Mutations in a nanobody designed against a bacterial DUF4926 domain-containing protein

The target is a bacterial DUF4926 domain-containing protein, represented by this sequence: MEKTKKIEEIEEFDKVLLKTGEIAYVVEIYGGGEAFEADIDKPNGKIETDMIWPKDIDKVFKKSKIN

The starting binder is a nanobody, numbered sequentially along its chain: EVQLVESGGGVVQPGGSLRLSCAASGFTIRNAFLYWYRQAAGIERELIASISSSGNTWYVDSVKGRFTISRDNSENTMYLQMNSLRAEDTGLYYCARRRDSEVRRYLGNRLGYQYWGQGTLVTVSS

Co-folded model of the target and the binder:
């Protein structure tokens, strides 16, 4: 079960769930969180990179792989 | 081979305008995610503007309302229109393109580096 964190806590490479239901990975953080560049997973294994905003994000997942 | 060549820099008085160009080769700028950075002497490069694959834009606060990023797909060129220039805008201006998303994903959670041009110098002085 993946834990979540606040949008203000987004870091590069964080996994997010978009309100569209799509999974995305943060590539760049603009203005300390005003906007983000993200690699968005699409059907058929395609990745589309676009700008997303805090309002587009449903969840931000914590990285939980501390072995 | 990806190449980016900046041009249009020069000397301009405060309050003046310049239009920078970033000519791309080795890829098409249609739907590419593109950036402008600048670097003043003794300071790290600063991201100042970006334009997403779908045309969405972001600007750092210090240039909002004064600078406009755009692209012309027919010329395979990105532009930065700079108005109301100030002395603190002086610096070397670079355009950049980030590595492809599949390369980023293959490298795990570590991004590769961006492709950079050589820069074009903007000097704002009276």
């Amino acid at each position: 079960m993946e834990k979540t964190k606040k949008i203000e806590e987004i870091e590069e490479f964080d996994k997010v769930l978009l309100k569209t239901g799509e999974i995305a990975y943060v590539v760049e953080i603009y203005g300390g969180g005003e906007a983000f560049e993200a690699d968005i997973d699409k059907p058929n294994g395609k990745i589309e990179t676009d700008m997303i905003w805090p309002k587009d994000i449903d969840k931000v997942f914590k990285k939980s792989k501390i072995n | 081979e990806v190449q980016l060549v900046e041009s249009g820099g020069g000397v301009v008085q405060p309050g003046g305008s310049l239009r920078l160009s970033c000519a791309a080769s080795g890829f098409t700028i249609r739907n590419a995610f593109l950036y402008w950075y600048r670097q003043a002497a003794g300071i790290e490069r600063e991201l100042i503007a970006s334009i997403s694959s779908s045309g969405n834009t972001w600007y750092v606060d210090s240039v909002k309302g004064r600078f406009t990023i755009s692209r012309d797909n027919s010329e395979n060129t990105m532009y930065l229109q700079m108005n109301s220039l100030r002395a603190e805008d002086t610096g070397l201006y670079y355009c950049a393109r980030r590595r492809d998303s599949e390369v980023r994903r293959y490298l795990g959670n570590r991004l590769g580096y961006q492709y950079w041009g050589q820069g074009t110098l903007v000097t704002v002085s009276s």

All structures here are computed, and the binding outcomes derive from their modelled interfaces, not from measurement.

Design 1 carries W58M in CDR2, where the binder's tryptophan rests against target Y30 and M51 and hydrogen-bonds to target E34. With this mutation, the binder is predicted to bind less strongly. No reliable complex emerges, possibly because methionine supplies neither the broad ring nor its hydrogen-bond donor. The starting binder remains the parent sequence, the best so far and the basis for the next design.

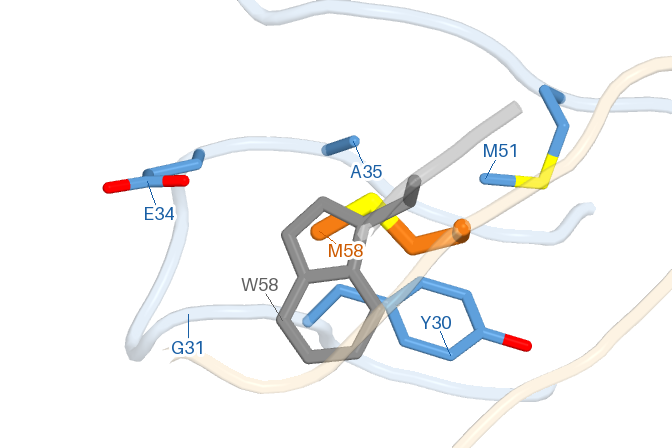
W58M is shown with the old side chain in gray, the new one in orange, and target Y30, E34 and M51 in blue. Only one of the repeated predictions is pictured each time, with dashes for its possible hydrogen bonds; some don't hold up in repeat predictions, and the text doesn't count them.

Design 2 examines S101K in CDR3, at a serine that touches target I47. Predicted binding is essentially unaffected. The lysine finds no lasting partner, binder S53 loses its hydrogen bond to the target T49 backbone, and binder N109 leaves target F13. These losses appear tolerable, but the mutation is not kept.

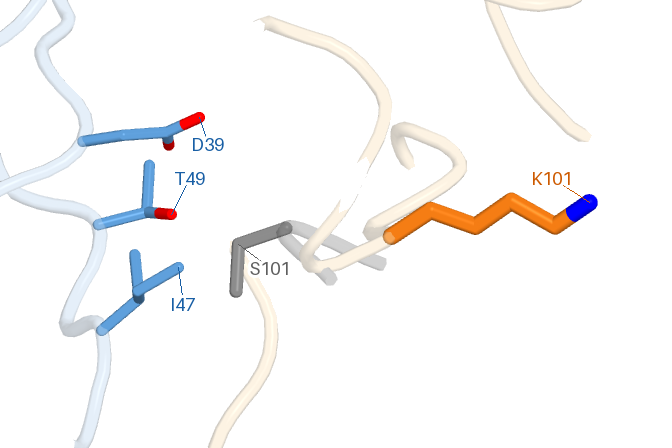
S101K is shown with target D39, I47 and T49.

Design 3 combines N56A and W58M. Binder N56 lies against target M51 and W53, while W58 engages target Y30, E34 and M51. The calculations indicate that the pair disfavors complex formation, and the binder's placement is uncertain. Since W58M alone is unfavorable, the effect of the alanine is unknown.

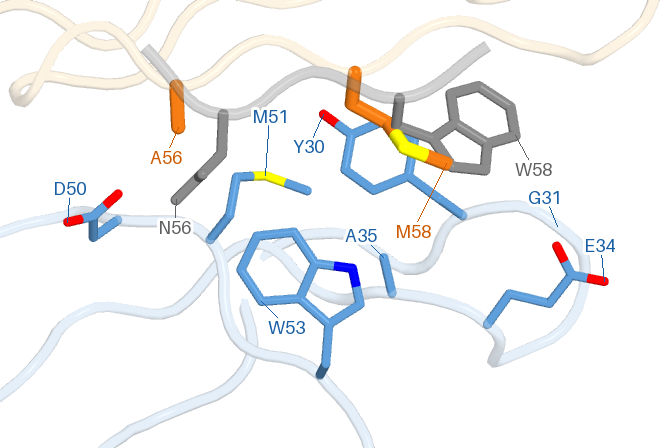
N56A and W58M are shown with target Y30, E34, M51 and W53.

Design 4 introduces F33L in CDR1, where phenylalanine contacts target E37, T49, D50 and M51. So modified, the binder is expected to bind more strongly. Of those partners, leucine retains only E37. Binder Y35 trades its hydrogen bond to target E37 for packing against E28 and Y30, and binder R98 trades its salt bridge with target E37 for a hydrogen bond to the V27 backbone. The smaller side chain may let its neighbors settle more comfortably on the target's strands. F33L enters the parent sequence.

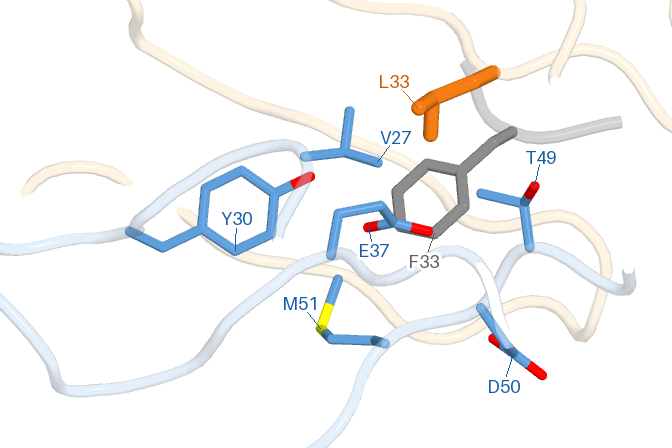
F33L is shown with target E37, T49, D50 and M51.

Design 5 examines V103G, at a CDR3 valine with no persistent target contact. Predicted binding is greatly diminished, and no dependable binding mode is found. The contacts do not explain this, although glycine may loosen the loop that presents binder R104.

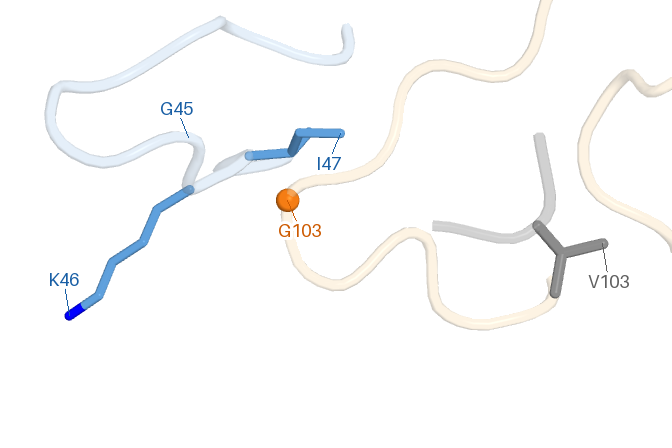
V103G is overlaid on the parent's pose, near target G45, K46 and I47.

Design 6 carries L111W, at a CDR3 leucine that only grazes target F13. In the calculations, the mutation is about neutral toward complex formation. Tryptophan makes no consistent contact, so its extra surface apparently goes unused, and the parent sequence keeps leucine.

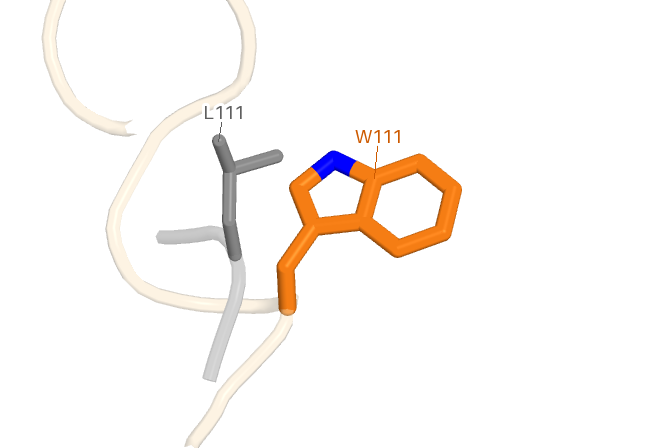
L111W is shown with no target residue close enough to draw.

Design 7 pairs S52T with N109L. Binder S52, in CDR2, hydrogen-bonds to target D50, and binder N109, in CDR3, brushes target F13. With both mutations, the binder is predicted to bind less strongly. Threonine keeps the hydrogen bond and adds packing against target D50 and M51, while leucine has no stable partner. Binder Y35 loses target Y30, and binder S53 loses its bond to the target T49 backbone. The added methyl group may displace nearby residues, but neither mutation is tested alone.

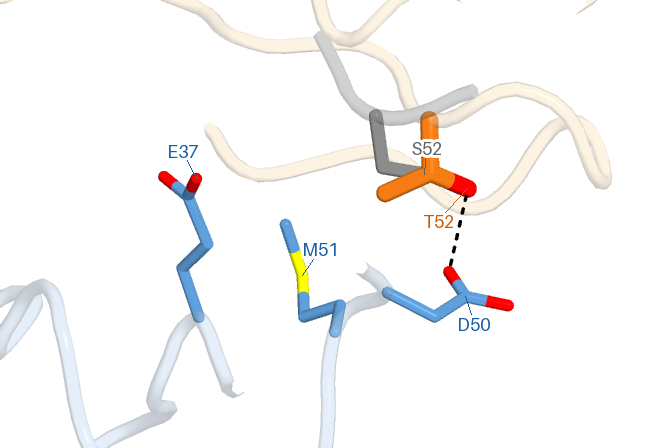
S52T is shown with target E37, D50 and M51.

Design 8 examines S54R, at another CDR2 serine that hydrogen-bonds to target D50. Modelled binding is sharply diminished, and the binder cannot be placed with confidence. Although arginine complements aspartate in charge, it may be too long for a site where serine already reaches its partner.

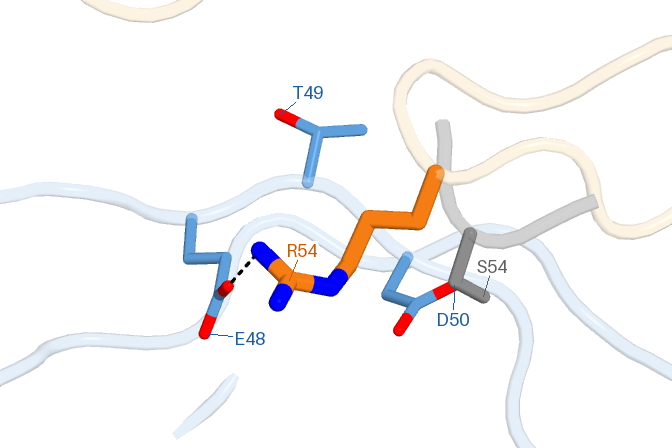
S54R is shown with target E48, T49 and D50.

Design 9 combines L33K and R104K. Binder L33 rests on target E37, while R104 in CDR3 lies against target V27, forms a salt bridge with D39 and hydrogen-bonds to T49. The calculations indicate that the pair strongly disfavors complex formation, leaving no trustworthy pose. Burying a charge at position 33 or losing arginine's branched hydrogen-bonding group at 104 could each contribute.

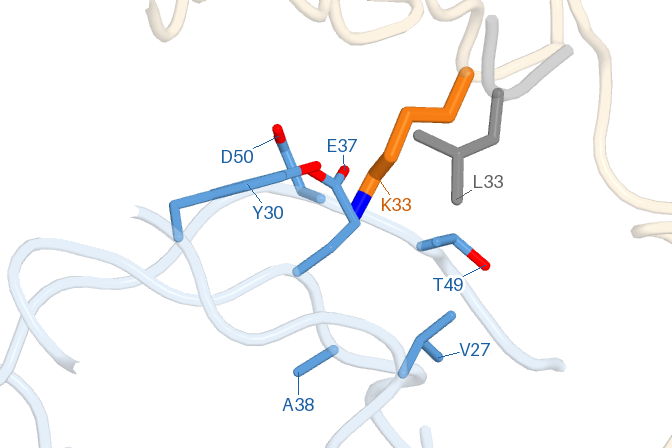
L33K is overlaid on the parent's pose, near target V27, Y30, E37 and T49.

Design 10 carries S52R and S54F, replacing both serines that hydrogen-bond to target D50. Thus altered, the binder is expected to bind far less strongly. R52 forms salt bridges with target E37 and D50 and lies against E37 and M51, and binder Y37 gains a hydrogen bond to target E28. However, F54 finds no steady partner, binder N56 and W58 both leave target M51, and binder S53 loses its bond to the target backbone. The new salt bridges apparently cannot compensate for the disturbed fit of CDR2.

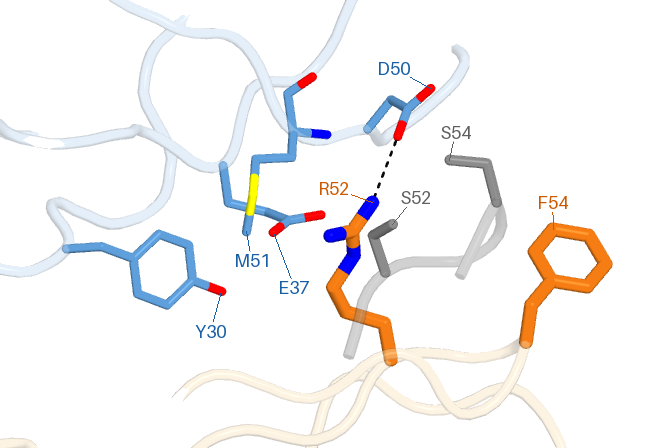
S52R and S54F are shown with target Y30, E37, D50 and M51.

Design 11 examines R98L in CDR3. The arginine lies against target V27, hydrogen-bonds to its backbone and forms a salt bridge with target E28. Predicted binding is diminished. Leucine keeps only a marginal contact with V27, suggesting that a hydrocarbon side chain cannot replace the polar interactions on this acidic surface.

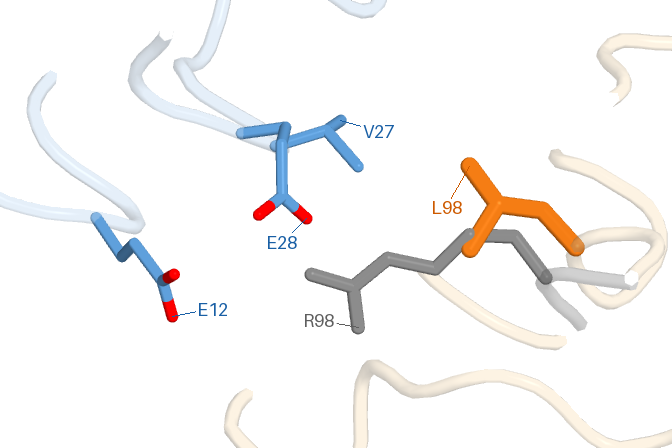
R98L is shown with target E12, V27 and E28.

Design 12 pairs E102D with R104S in CDR3. Binder E102 skims target I47, and R104 engages target V27, D39 and T49. By calculation, the pair greatly disfavors complex formation, and no well-defined complex results. Loss of the arginine is the likelier cause, given its contacts and the outcome of design 9, but both designs include a second mutation.

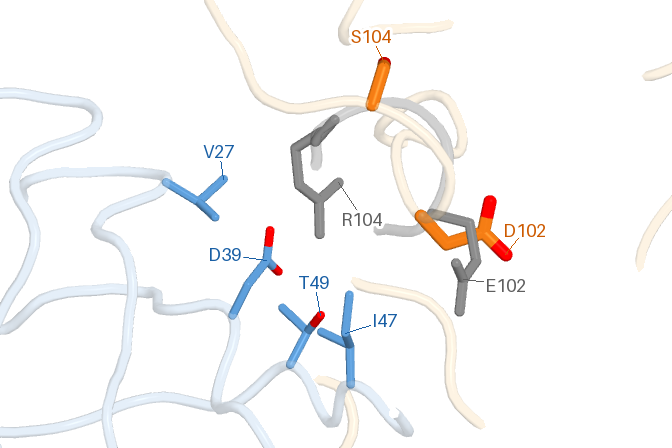
E102D and R104S are overlaid on the parent's pose, near target V27, D39, I47 and T49.

Design 13 introduces L111M, at the leucine in glancing contact with target F13. With this mutation, the binder is predicted to bind about as strongly as before. Methionine, like tryptophan, makes no lasting contact, consistent with a peripheral position. The parent sequence still carries only F33L.

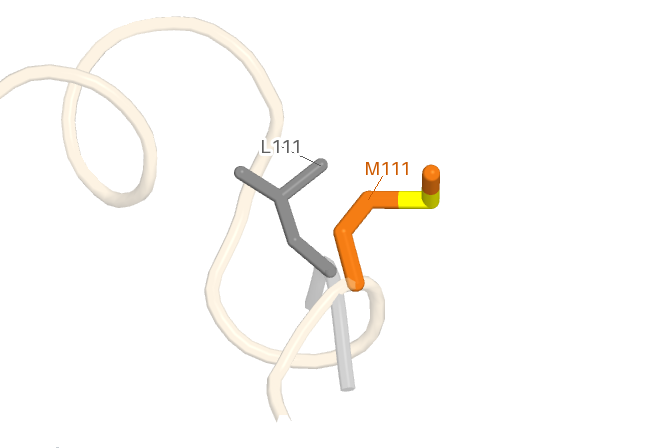
L111M is shown with no target residue within drawing distance.

Design 14 examines N56F, at the CDR2 asparagine that contacts target M51 and W53. Computed binding is greatly diminished. The pose is too uncertain for contacts to supply an explanation, but a rigid, nonpolar ring may fit poorly here despite the hydrophobic neighbors.

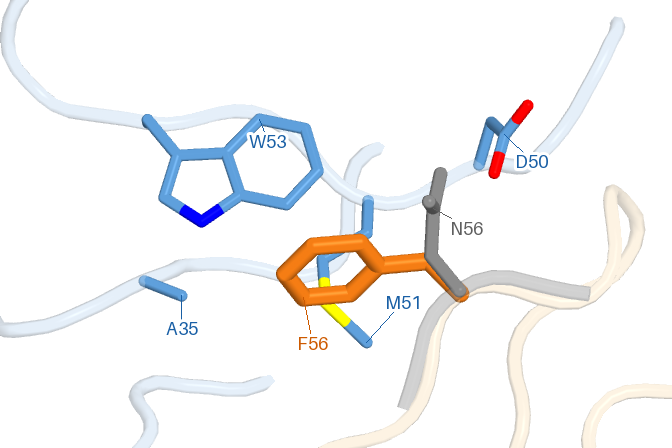
N56F is overlaid on the parent's pose, near target A35, D50, M51 and W53.

Design 15 combines S101K and N109M. Binder S101 touches target I47, and binder N109 just reaches target F13. The calculations indicate that the pair disfavors complex formation. Lysine maintains the I47 contact, and methionine lies against target F13 and K63, so the contacts do not account for the decline. S101K was about neutral on the earlier parent sequence, which tentatively implicates N109M.

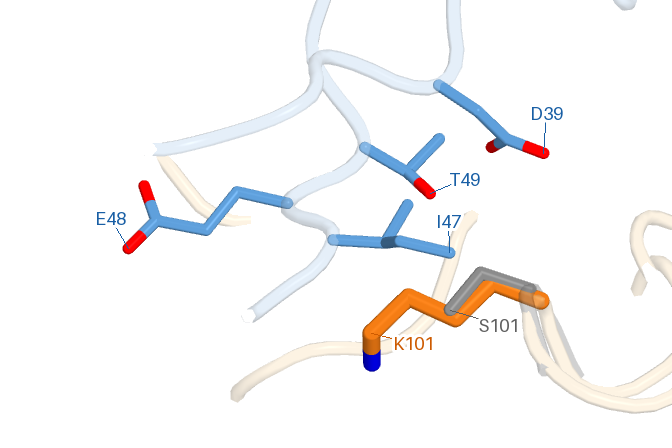
S101K is shown with target D39, I47, E48 and T49.

Design 16 carries R98N, replacing the arginine that engages target V27 and E28. After this change, the binder is expected to bind less strongly. Asparagine only brushes target E37 and T49. Binder L33 gains target D50, and binder Y35 and R104 form polar contacts with target E37, but Y35 leaves target E28 and Y30, and binder S53 loses its bond to the target backbone. Together with R98L, this suggests that position 98 benefits from arginine's reach and charge.

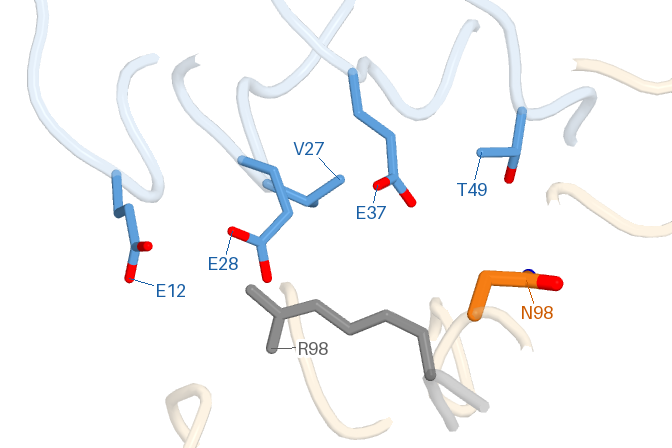
R98N is shown with target V27, E28, E37 and T49.

Design 17 examines S53R, at the CDR2 serine that hydrogen-bonds to the target T49 backbone. Predicted binding is enhanced, and the pose shifts. Arginine preserves that bond, lies along target E48 and D50, and hydrogen-bonds to D50 through its own backbone. Binder L33 moves from target E37 to D50 and M51, while binder Y35 leaves target E28 and Y30 and regains its hydrogen bond to E37. A long, positive side chain plausibly suits this acidic strand, although no salt bridge is seen. S53R joins F33L in the parent sequence.

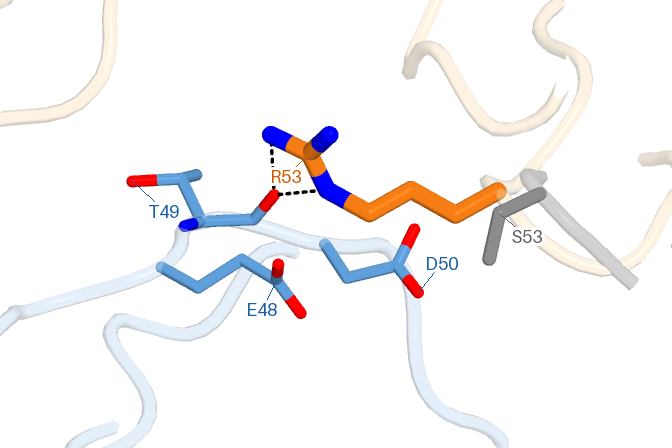
S53R is shown with target E48, T49 and D50, with the previous binder overlaid on the new pose.

Design 18 introduces S50N, at a CDR2 serine that now rests against target M51. The mutation is computed to be roughly neutral toward complex formation. Asparagine keeps the contact, and binder S52 gains packing against M51 as binder L33 loses it. The exchange may simply balance out, and the mutation is not retained.

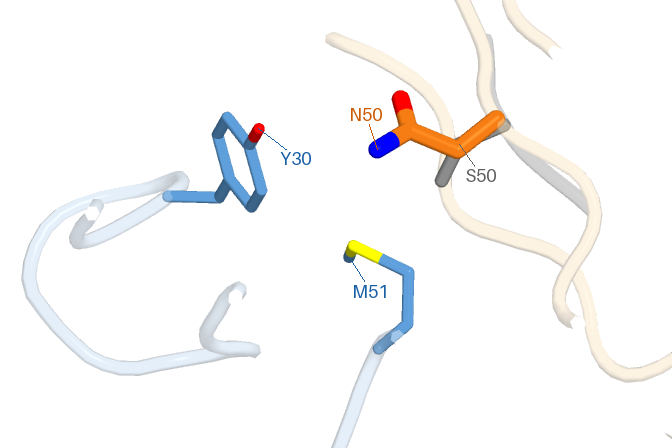
S50N is shown with target Y30 and M51.

Design 19 pairs N56R with S101I. In the parent sequence, N56 contacts target W53 and S101 lightly touches target I47. With both mutations, the binder is predicted to bind more strongly. R56 stays against target W53 and forms a salt bridge with target D56, despite approaching the like-charged target K55. I101 packs against target I47, and binder L107 gains contact with target F13. Charge pairing and fuller hydrophobic contact may both help, though their contributions are not separated. Both mutations are kept.

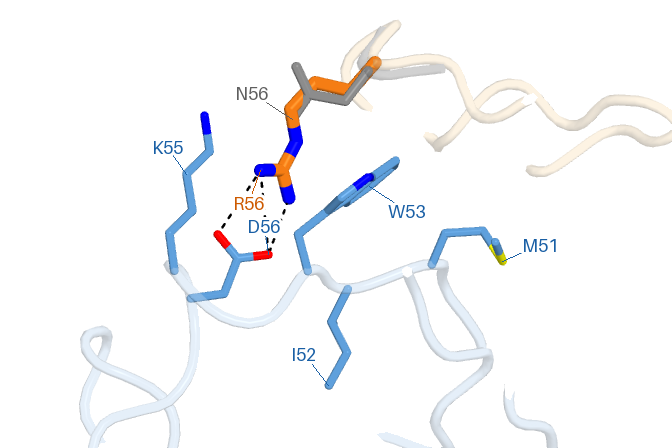
N56R is shown with target M51, W53, K55 and D56.

The best design overall carries F33L, S53R, N56R and S101I, has a confidently modelled interface, and is predicted to bind far more strongly than the starting binder. Its sequence is: EVQLVESGGGVVQPGGSLRLSCAASGFTIRNALLYWYRQAAGIERELIASISRSGRTWYVDSVKGRFTISRDNSENTMYLQMNSLRAEDTGLYYCARRRDIEVRRYLGNRLGYQYWGQGTLVTVSS

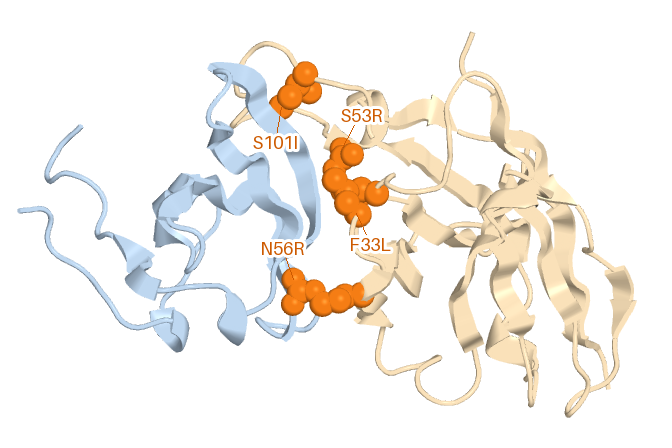
The final complex is shown with the target in pale blue, the binder in pale orange, and the side chains that differ from the start as orange spheres.

For this target, the predictions favor a binder that meets the acidic strands with well-placed arginines while covering the exposed nonpolar residues. In CDR1, leucine is preferred to phenylalanine at position 33, facing target T49, D50 and M51. In CDR2, the predictions favor R53 along target E48 and D50, and W58 against target Y30 with a hydrogen bond to E34. As a pair, they also favor R56 beside target W53 and D56 and a hydrophobic I101 on target I47. In CDR3, arginine is preferred at 98 and probably at 104, and in the final model these form salt bridges with target E37 and D41, respectively. Binder Y35 and R110 also engage target E37, binder K64 pairs with target E34, and binder Y106 and L107 cover target F13, though none of these positions is varied.

Positive charge is not favored everywhere. The predictions support keeping a small serine at binder position 54 and, less certainly, at 52, even though their hydrogen bonds to target D50 are absent from the final model. They argue against phenylalanine at 56, methionine at 58, leucine or asparagine at 98, and glycine at 103, and both paired changes involving N109 are also unfavorable. The substitutions tried at binder positions 50 and 111 make little predicted difference.